The starting design was a 75-residue helical minibinder that laid its first two helices against surface loops of a flavodoxin family protein from Bacillota. All structures and binding effects described here were computed, and none was measured.

Target sequence: MKVAIRYYTKSKKGNTEKIAKHIENKINIEALDVTHPLEEVVDTLILVNAMYAANIDKEVKEFLKANKDNIKCVINVNSAASGASTYKTVKKTCDEYNIPISEKEFHTVASWIFLNKGRPNEEDFAKLDKFLEEVIK

Starting binder: PSQAELDALASDASRAAFRIVMRMAAQASEENRDEIERRISRFEDEAEAFLERLMRAGDADGRRRLIREYRRRLQ

A model of the two together, with the target as the first chain:
């Protein structure tokens, strides 16, 4: 199985990057931001993101469009201060470009300024690890 | 106030600020998207700076004054 990890966030706090680097360390695959194209076909793209306003995330749309022929399946991972999933928004874009996307997705609560202080925490990352064991063989 | 009470006040103020960010984001369109993102970024910086001052305030009256000022600004 060939896996790539790509992340996108405009947030200065780096929770999305922290999540992506955690996945990198868990499965031993380098995590890069979406300014890095896919250099080969991957069986799975783990897309790590943070939702602000889904309609503003043109960088993710441009990445998916540019790399669509190299992606056999997307797995969506996100964090949000609201705890909301970005899955529906990412799925809409994947469907537009005929990119298969897994219905198995992960999302968690994340800190924003002092809201949800300390999240993602060790329990959140433990749940992420369990999710990864289910979706990455 | 205790550290726990101060954390709760900071969390409540952050939640109020987050609702304002979500309202700004809901106004986004293809034409104004970059401007909305700049306004959100500026607001986040201002909210964080204010709340950091709140967390460093040395006395209960100072903290209460800052919280009241912040809530007025958010209205």
């Amino acid at each position: 199985m060939k896996v790539a990890i790509r992340y996108y966030t405009k947030s200065k706090k780096g929770n999305t990057e922290k999540i992506a680097k955690h996945i990198e360390n868990k499965i031993n695959i380098e995590a890069l931001d979406v300014t890095h194209p896919l250099e080969e076909v991957v069986d799975t793209l783990i897309l790590v993101n943070a939702m602000y306003a889904a309609n503003i995330d043109k960088e993710v749309k441009e990445f998916l469009k540019a790399n669509k022929d190299n992606i056999k399946c997307v797995i969506n991972v996100n964090s949000a201060a609201s705890g909301a999933s970005t899955y529906k928004t990412v799925k809409k874009t994947c469907d537009e470009y005929n990119i298969p996307i897994s219905e198995k997705e992960f999302h968690t609560v994340a800190s924003w300024i002092f809201l949800n202080k300390g999240r993602p925490n060790e329990e959140d990352f433990a749940k992420l690890d369990k999710f990864l064991e289910e979706v990455i063989k | 106030p205790s550290q726990a009470e101060l954390d709760a006040l900071a969390s409540d103020a952050s939640r109020a600020a987050f609702r304002i960010v979500m309202r700004m984001a809901a106004q986004a369109s293809e034409e104004n998207r970059d401007e909305i993102e700049r306004r959100i970024s500026r607001f986040e910086d201002e909210a964080e700076a204010f709340l950091e001052r709140l967390m460093r305030a040395g006395d209960a009256d100072g903290r209460r004054r800052l919280i009241r000022e912040y809530r007025r600004r958010l209205q």

The first helix faced the target's Tyr52 and its loop from Trp112 to Leu115. The second ran alongside, reaching from the target's Lys10 and Asn55 to Ile113 and Phe114. Each variant was made from the incumbent, the best design so far, and compared with it.

The first variant changed the binder's phenylalanine 18 to leucine and glutamate 44 to phenylalanine. Phe18 had rested against the target's Ala81, Trp112 and Leu115, while Glu44 had touched Trp112 and hydrogen-bonded to Tyr52. The pair underperformed in silico. No reliable bound structure emerged, and either swap could have been responsible.

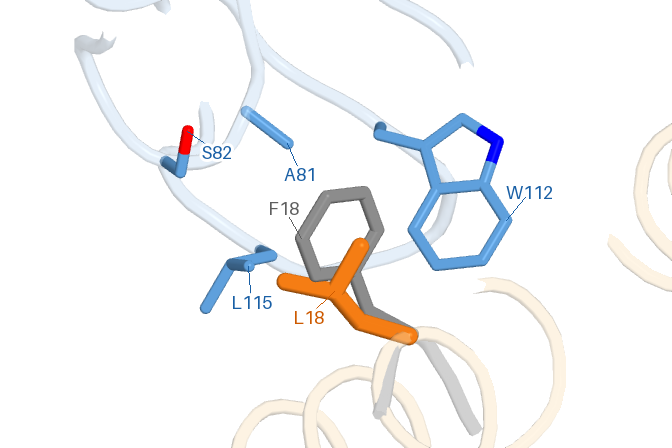
Phenylalanine 18 to leucine, with the old side chain in gray, the new in orange, and target Ala81, Ser82, Trp112 and Leu115 in blue. Here and below, any dashes link polar atoms that lie close in one sampled model; some don't hold up in repeat predictions, and the text doesn't count them.

Next, glutamate 44 to aspartate shortened the side chain that met the target's Tyr52 and Trp112. The predicted effect was negative, and the binder's placement became uncertain. Aspartate keeps the charge, so reach may have mattered.

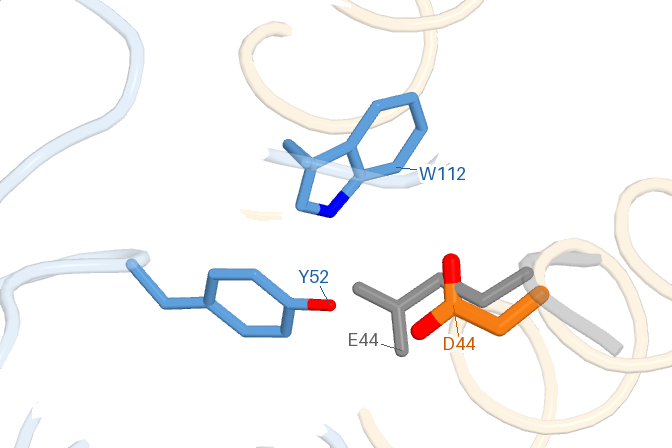
Glutamate 44 to aspartate, overlaid on the earlier pose, with target Tyr52 and Trp112.

Arginine 33 to glutamate reversed the charge of a residue that had hydrogen-bonded to the backbone of the target's Asn55. This was predicted to weaken binding. The model settled on no clear arrangement, perhaps because the new acid was repelled by the target's Asp57 and Glu59.

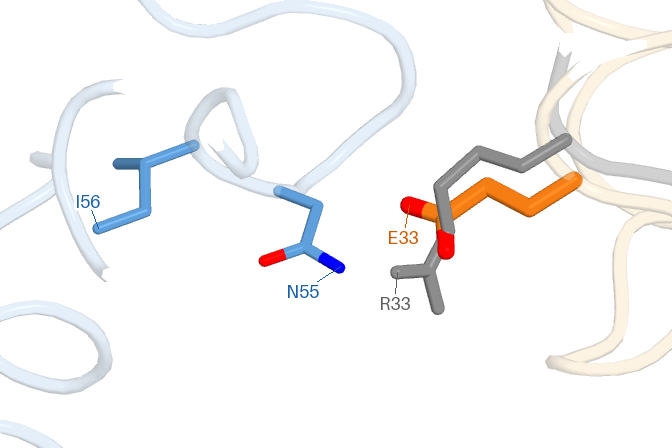
Arginine 33 to glutamate, with target Asn55 and Ile56.

Serine 14 had hydrogen-bonded to the backbone of the target's Phe114 and nestled against Leu115. Changing serine 14 to asparagine gave a variant that underperformed in silico and could not be docked with confidence. Asparagine can also hydrogen-bond, but was probably too bulky for this close approach.

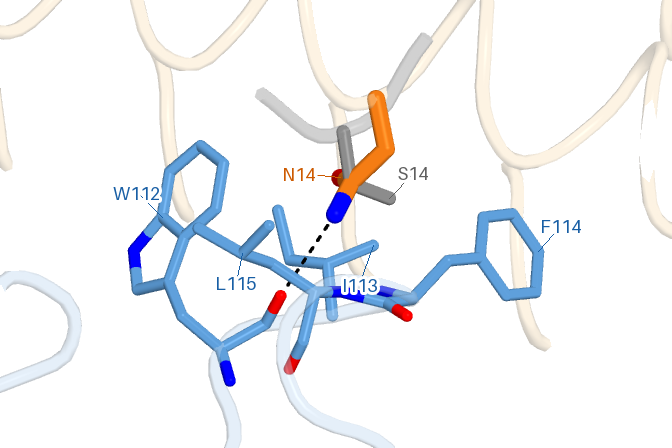
Serine 14 to asparagine, with target Trp112 through Leu115.

Glutamate 48 to tyrosine placed a ring where the acid had leaned on the target's Ile113. Predicted binding stayed about level. The tyrosine kept that contact and hydrogen-bonded to the Ile113 backbone, and binder Ala47 also met Ile113. However, binder Leu51 left Ile113 and Met55 left Phe114, so gains and losses may have cancelled.

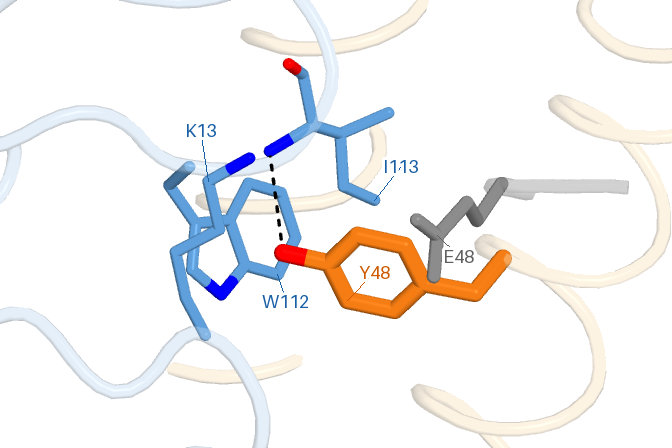
Glutamate 48 to tyrosine, with target Lys13, Trp112 and Ile113.

Serine 11 to isoleucine enlarged a residue that had only grazed the target's Phe114, Leu115 and Asn116. The predicted effect was neutral. Isoleucine likewise just brushed the loop, apparently burying little surface. Elsewhere, binder Phe18 and Met22 reached Tyr52, while Leu51 slipped off Ile113.

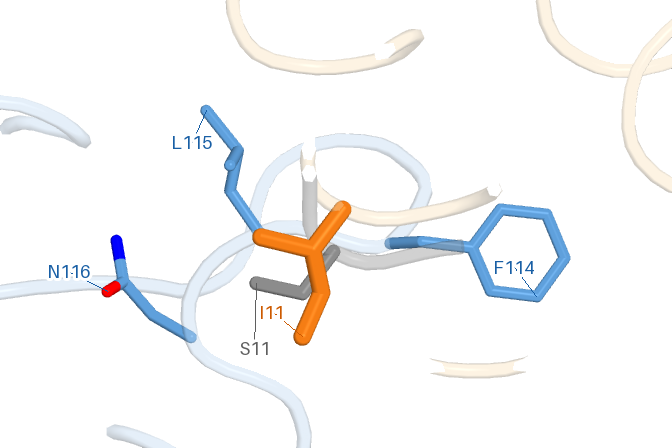
Serine 11 to isoleucine, with target Phe114, Leu115 and Asn116.

Isoleucine 36 to leucine altered a position with no lasting target contact. It matched the incumbent in silico, more or less. Leucine did not engage the target either, which likely explained the indifference.

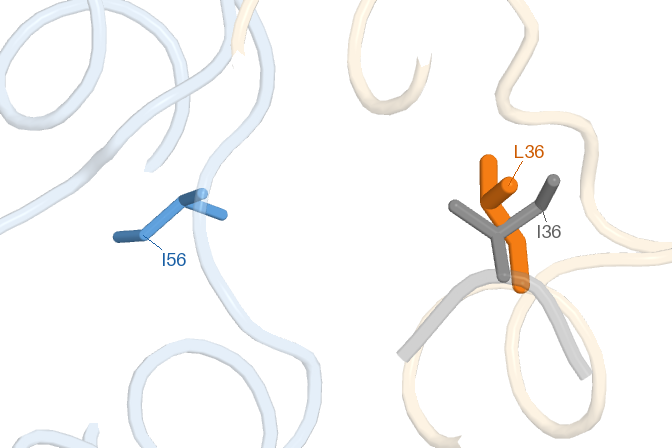
Isoleucine 36 to leucine, with target Ile56.

Glutamate 44 to leucine put a hydrocarbon in place of the acid beside the target's Tyr52 and Trp112. Binding was predicted to weaken, and no dependable complex formed. This spot may have needed some polarity, which leucine lacks.

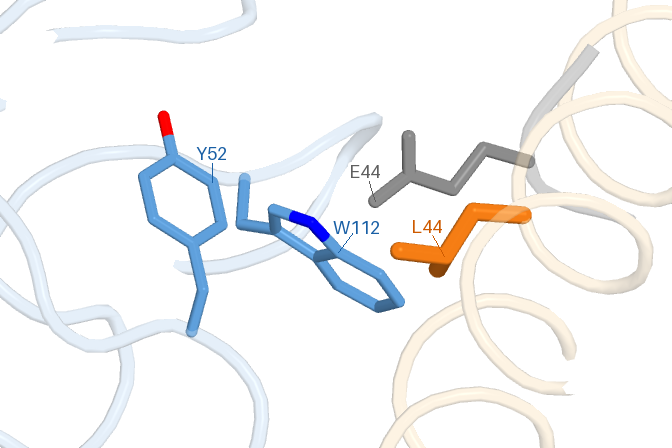
Glutamate 44 to leucine, with target Tyr52 and Trp112.

Another variant combined aspartate 7 to leucine with glutamate 44 to tyrosine. Asp7 had formed a salt bridge with the target's Lys117, and Glu44 still had its hydrogen bond to Tyr52. Their joint predicted effect was negative, leaving the binding mode unresolved. The loss of the charge pair or the bulk of tyrosine could each have contributed.

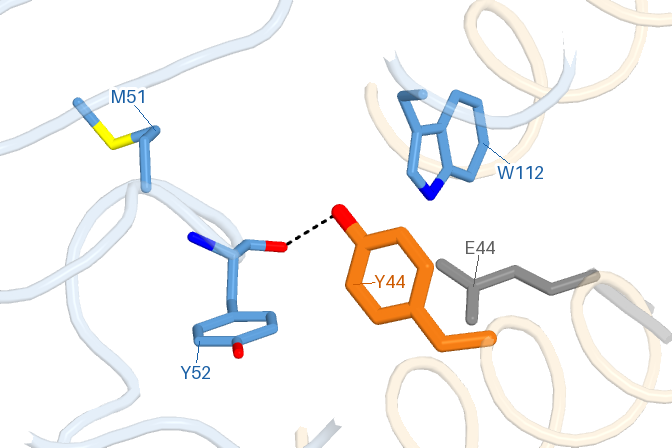
Glutamate 44 to tyrosine, with target Met51, Tyr52 and Trp112.

Glutamate 44 to proline changed that same neighbor of the target's Tyr52 and Trp112. It underperformed badly in silico and yielded no trustworthy pose. Proline lacks the backbone hydrogen that a helix uses for bonding, so it probably distorted the middle of the second helix.

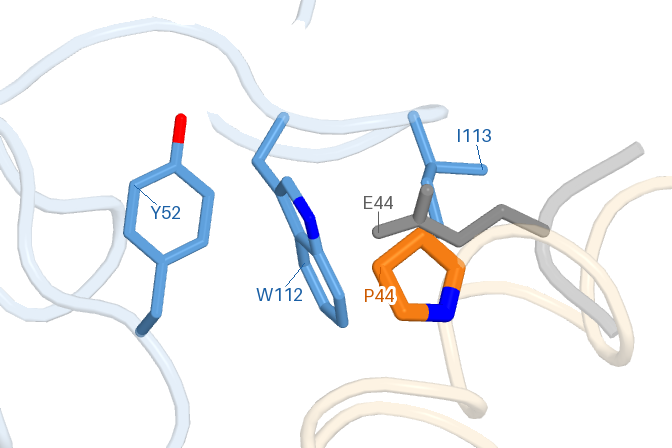
Glutamate 44 to proline, with target Tyr52, Trp112 and Ile113.

Alanine 47 to valine added bulk to a residue that had scarcely reached the target's Ile113. The swap was predicted to strengthen binding, and this variant became the incumbent. Valine packed against Ile113, plausibly filling a small hydrophobic gap. Binder Leu51 lost its own contact with Ile113, and Arg33 gained a salt bridge to the target's Asp57.

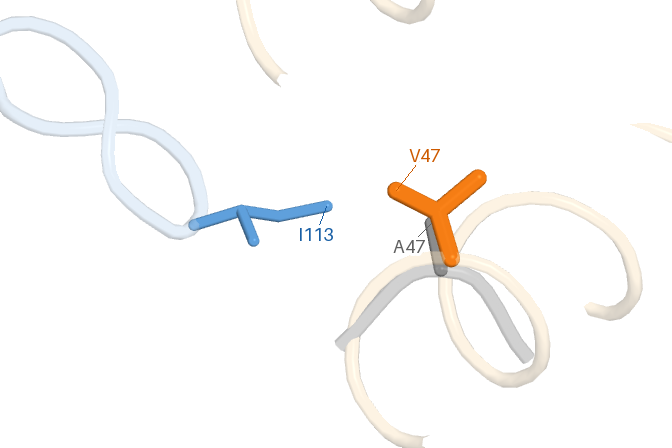
Alanine 47 to valine, with target Ile113.

With Val47 in place, arginine 33 to proline removed the side chain that paired with the target's Asp57. Predicted binding hardly moved. Proline made no persistent target contact, suggesting that the bridge was dispensable and that the earlier glutamate had suffered from its charge. Proline is also easier to accommodate near the start of a helix, as here.

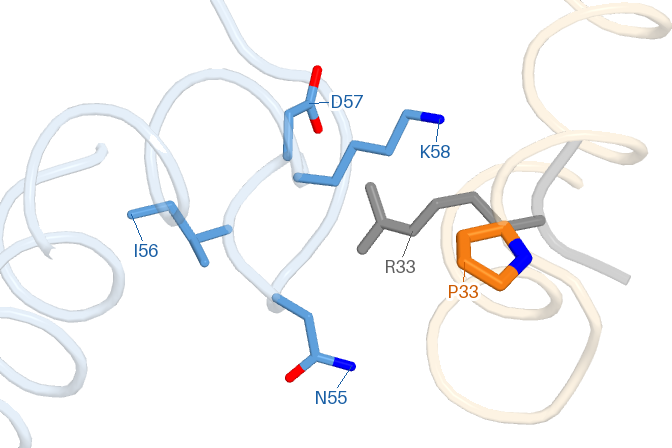
Arginine 33 to proline, with target Asn55 through Lys58.

Glutamate 48 to proline replaced a residue that by now both touched the target's Ile113 and formed a salt bridge with Lys13. The predicted effect was strongly negative, with no credible docking. Since tyrosine had been tolerated here, a disrupted helix was a likelier cause than the missing charge.

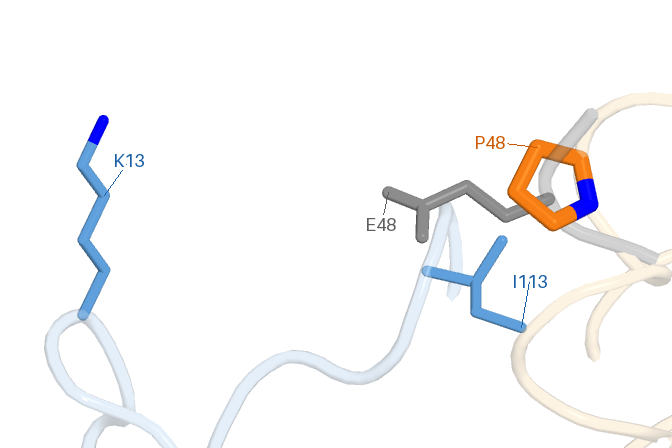
Glutamate 48 to proline, with target Lys13 and Ile113.

Phenylalanine 18 to valine shrank the side chain lying among the target's Tyr52, Ala81, Trp112 and Leu115. Binding was predicted to weaken sharply, and the binder's position was left in doubt. Valine presumably could not span this hydrophobic patch, a shortcoming the earlier leucine may have shared.

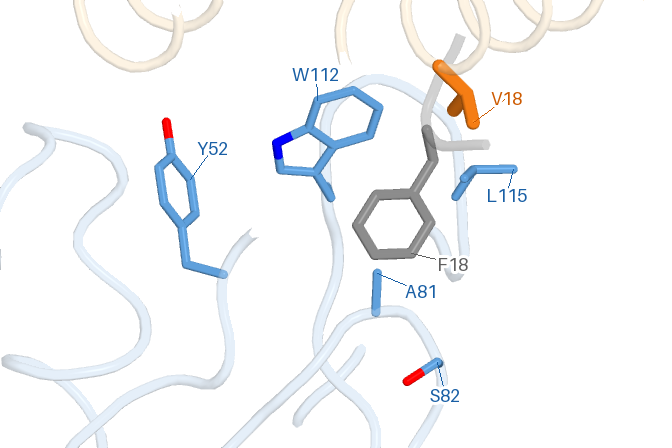
Phenylalanine 18 to valine, with target Tyr52, Ala81, Ser82, Trp112 and Leu115.

Serine 11 to glutamate then came together with glutamate 44 to histidine. Ser11 had skimmed the target's Phe114 and Leu115, and Glu44 had been hydrogen-bonding to both Tyr52 and Trp112. This variant outperformed the incumbent by a wide margin in silico and replaced it. Glu11 lay against Leu115, and His44 against Trp112 and Ile113. The hydrogen bonds at position 44 were gone, so they were evidently not essential. A compact, polar ring may have fitted where the other replacements had not, but neither swap was tested alone, so neither could take the credit.

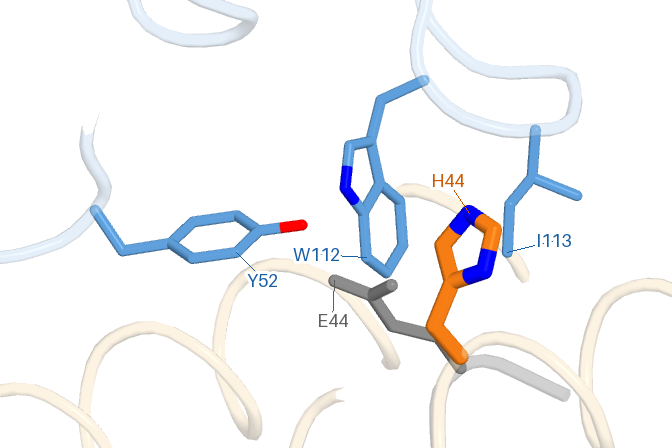
Glutamate 44 to histidine, with target Tyr52, Trp112 and Ile113.

Proline 1 to valine and phenylalanine 43 to tyrosine changed two residues with no regular hold on the target. The predicted effect was positive, and both were carried forward. Neither new residue engaged the target, and binder Glu48 lost its salt bridge to Lys13, so the contacts did not explain the gain.

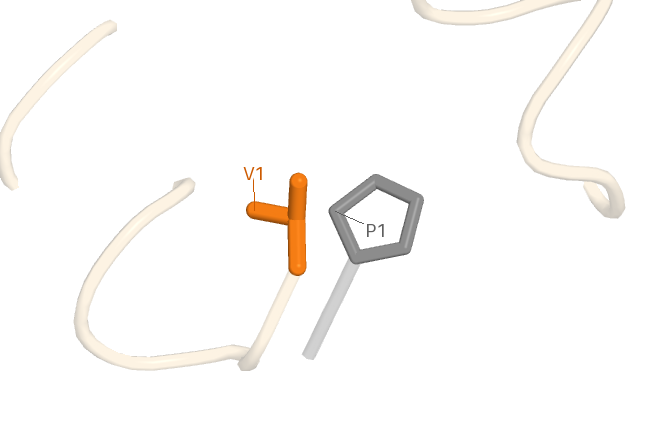
Proline 1 to valine, with no target residue near enough to draw.

Alanine 17 to glycine was paired with arginine 33 to lysine. Ala17 had sat against the target's Trp112. Arg33, close to the like-charged Lys10, had touched Asp57 and Lys58 and formed a salt bridge with Glu59. The variant underperformed severely in silico. Gly17 made only glancing contact with Trp112, as did Lys33 with Asp57 and Lys58, and binder Glu52 came away from Phe114. Glycine, which removes a methyl group and loosens helices, was the likelier culprit given the tolerance for proline at 33, though the swaps were not separated.

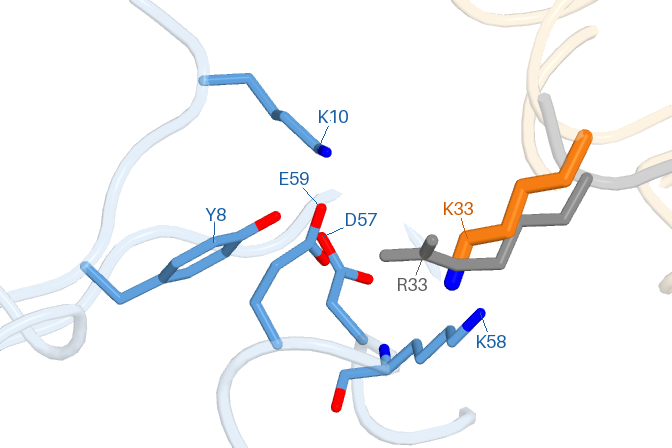
Arginine 33 to lysine, with target Tyr8, Lys10, Asp57, Lys58 and Glu59.

The best design overall therefore carried Val1, Glu11, Tyr43, His44 and Val47. It far outperformed the start in silico, and its interface was modelled with confidence.

Final binder: VSQAELDALAEDASRAAFRIVMRMAAQASEENRDEIERRISRYHDEVEAFLERLMRAGDADGRRRLIREYRRRLQ

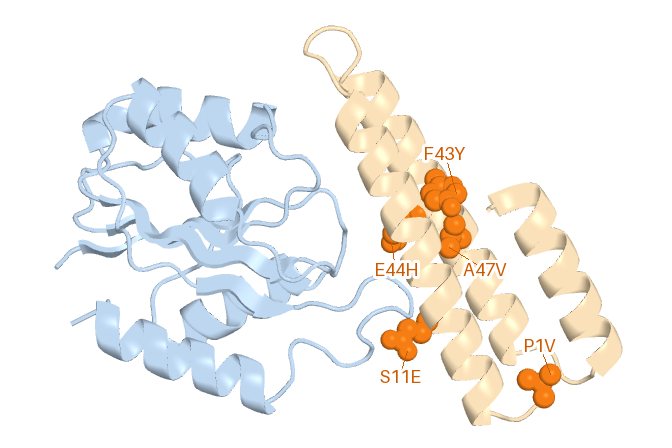
The final complex, with the target in pale blue, the binder in pale orange, and side chains that differ from the start as orange spheres.

The predictions favored a binder that covered the target's Tyr52 and Trp112 to Leu115 with closely fitted side chains. On the first helix, that meant a large aromatic at 18, a small hydrogen-bonding serine at 14, and probably alanine at 17. On the second, it meant a modest hydrophobic residue at 47 against Ile113, with Leu51 and Met55 resting on Phe114. Histidine at 44 was favored in the company of glutamate at 11. At the edge, binder Asp34 and Glu37 paired with the target's Lys58 and Lys10, though their worth went untested. The predictions argued against shrinking residue 18, enlarging residue 14, putting an acid at 33 or aspartate or leucine at 44, and placing proline in the middle of the second helix.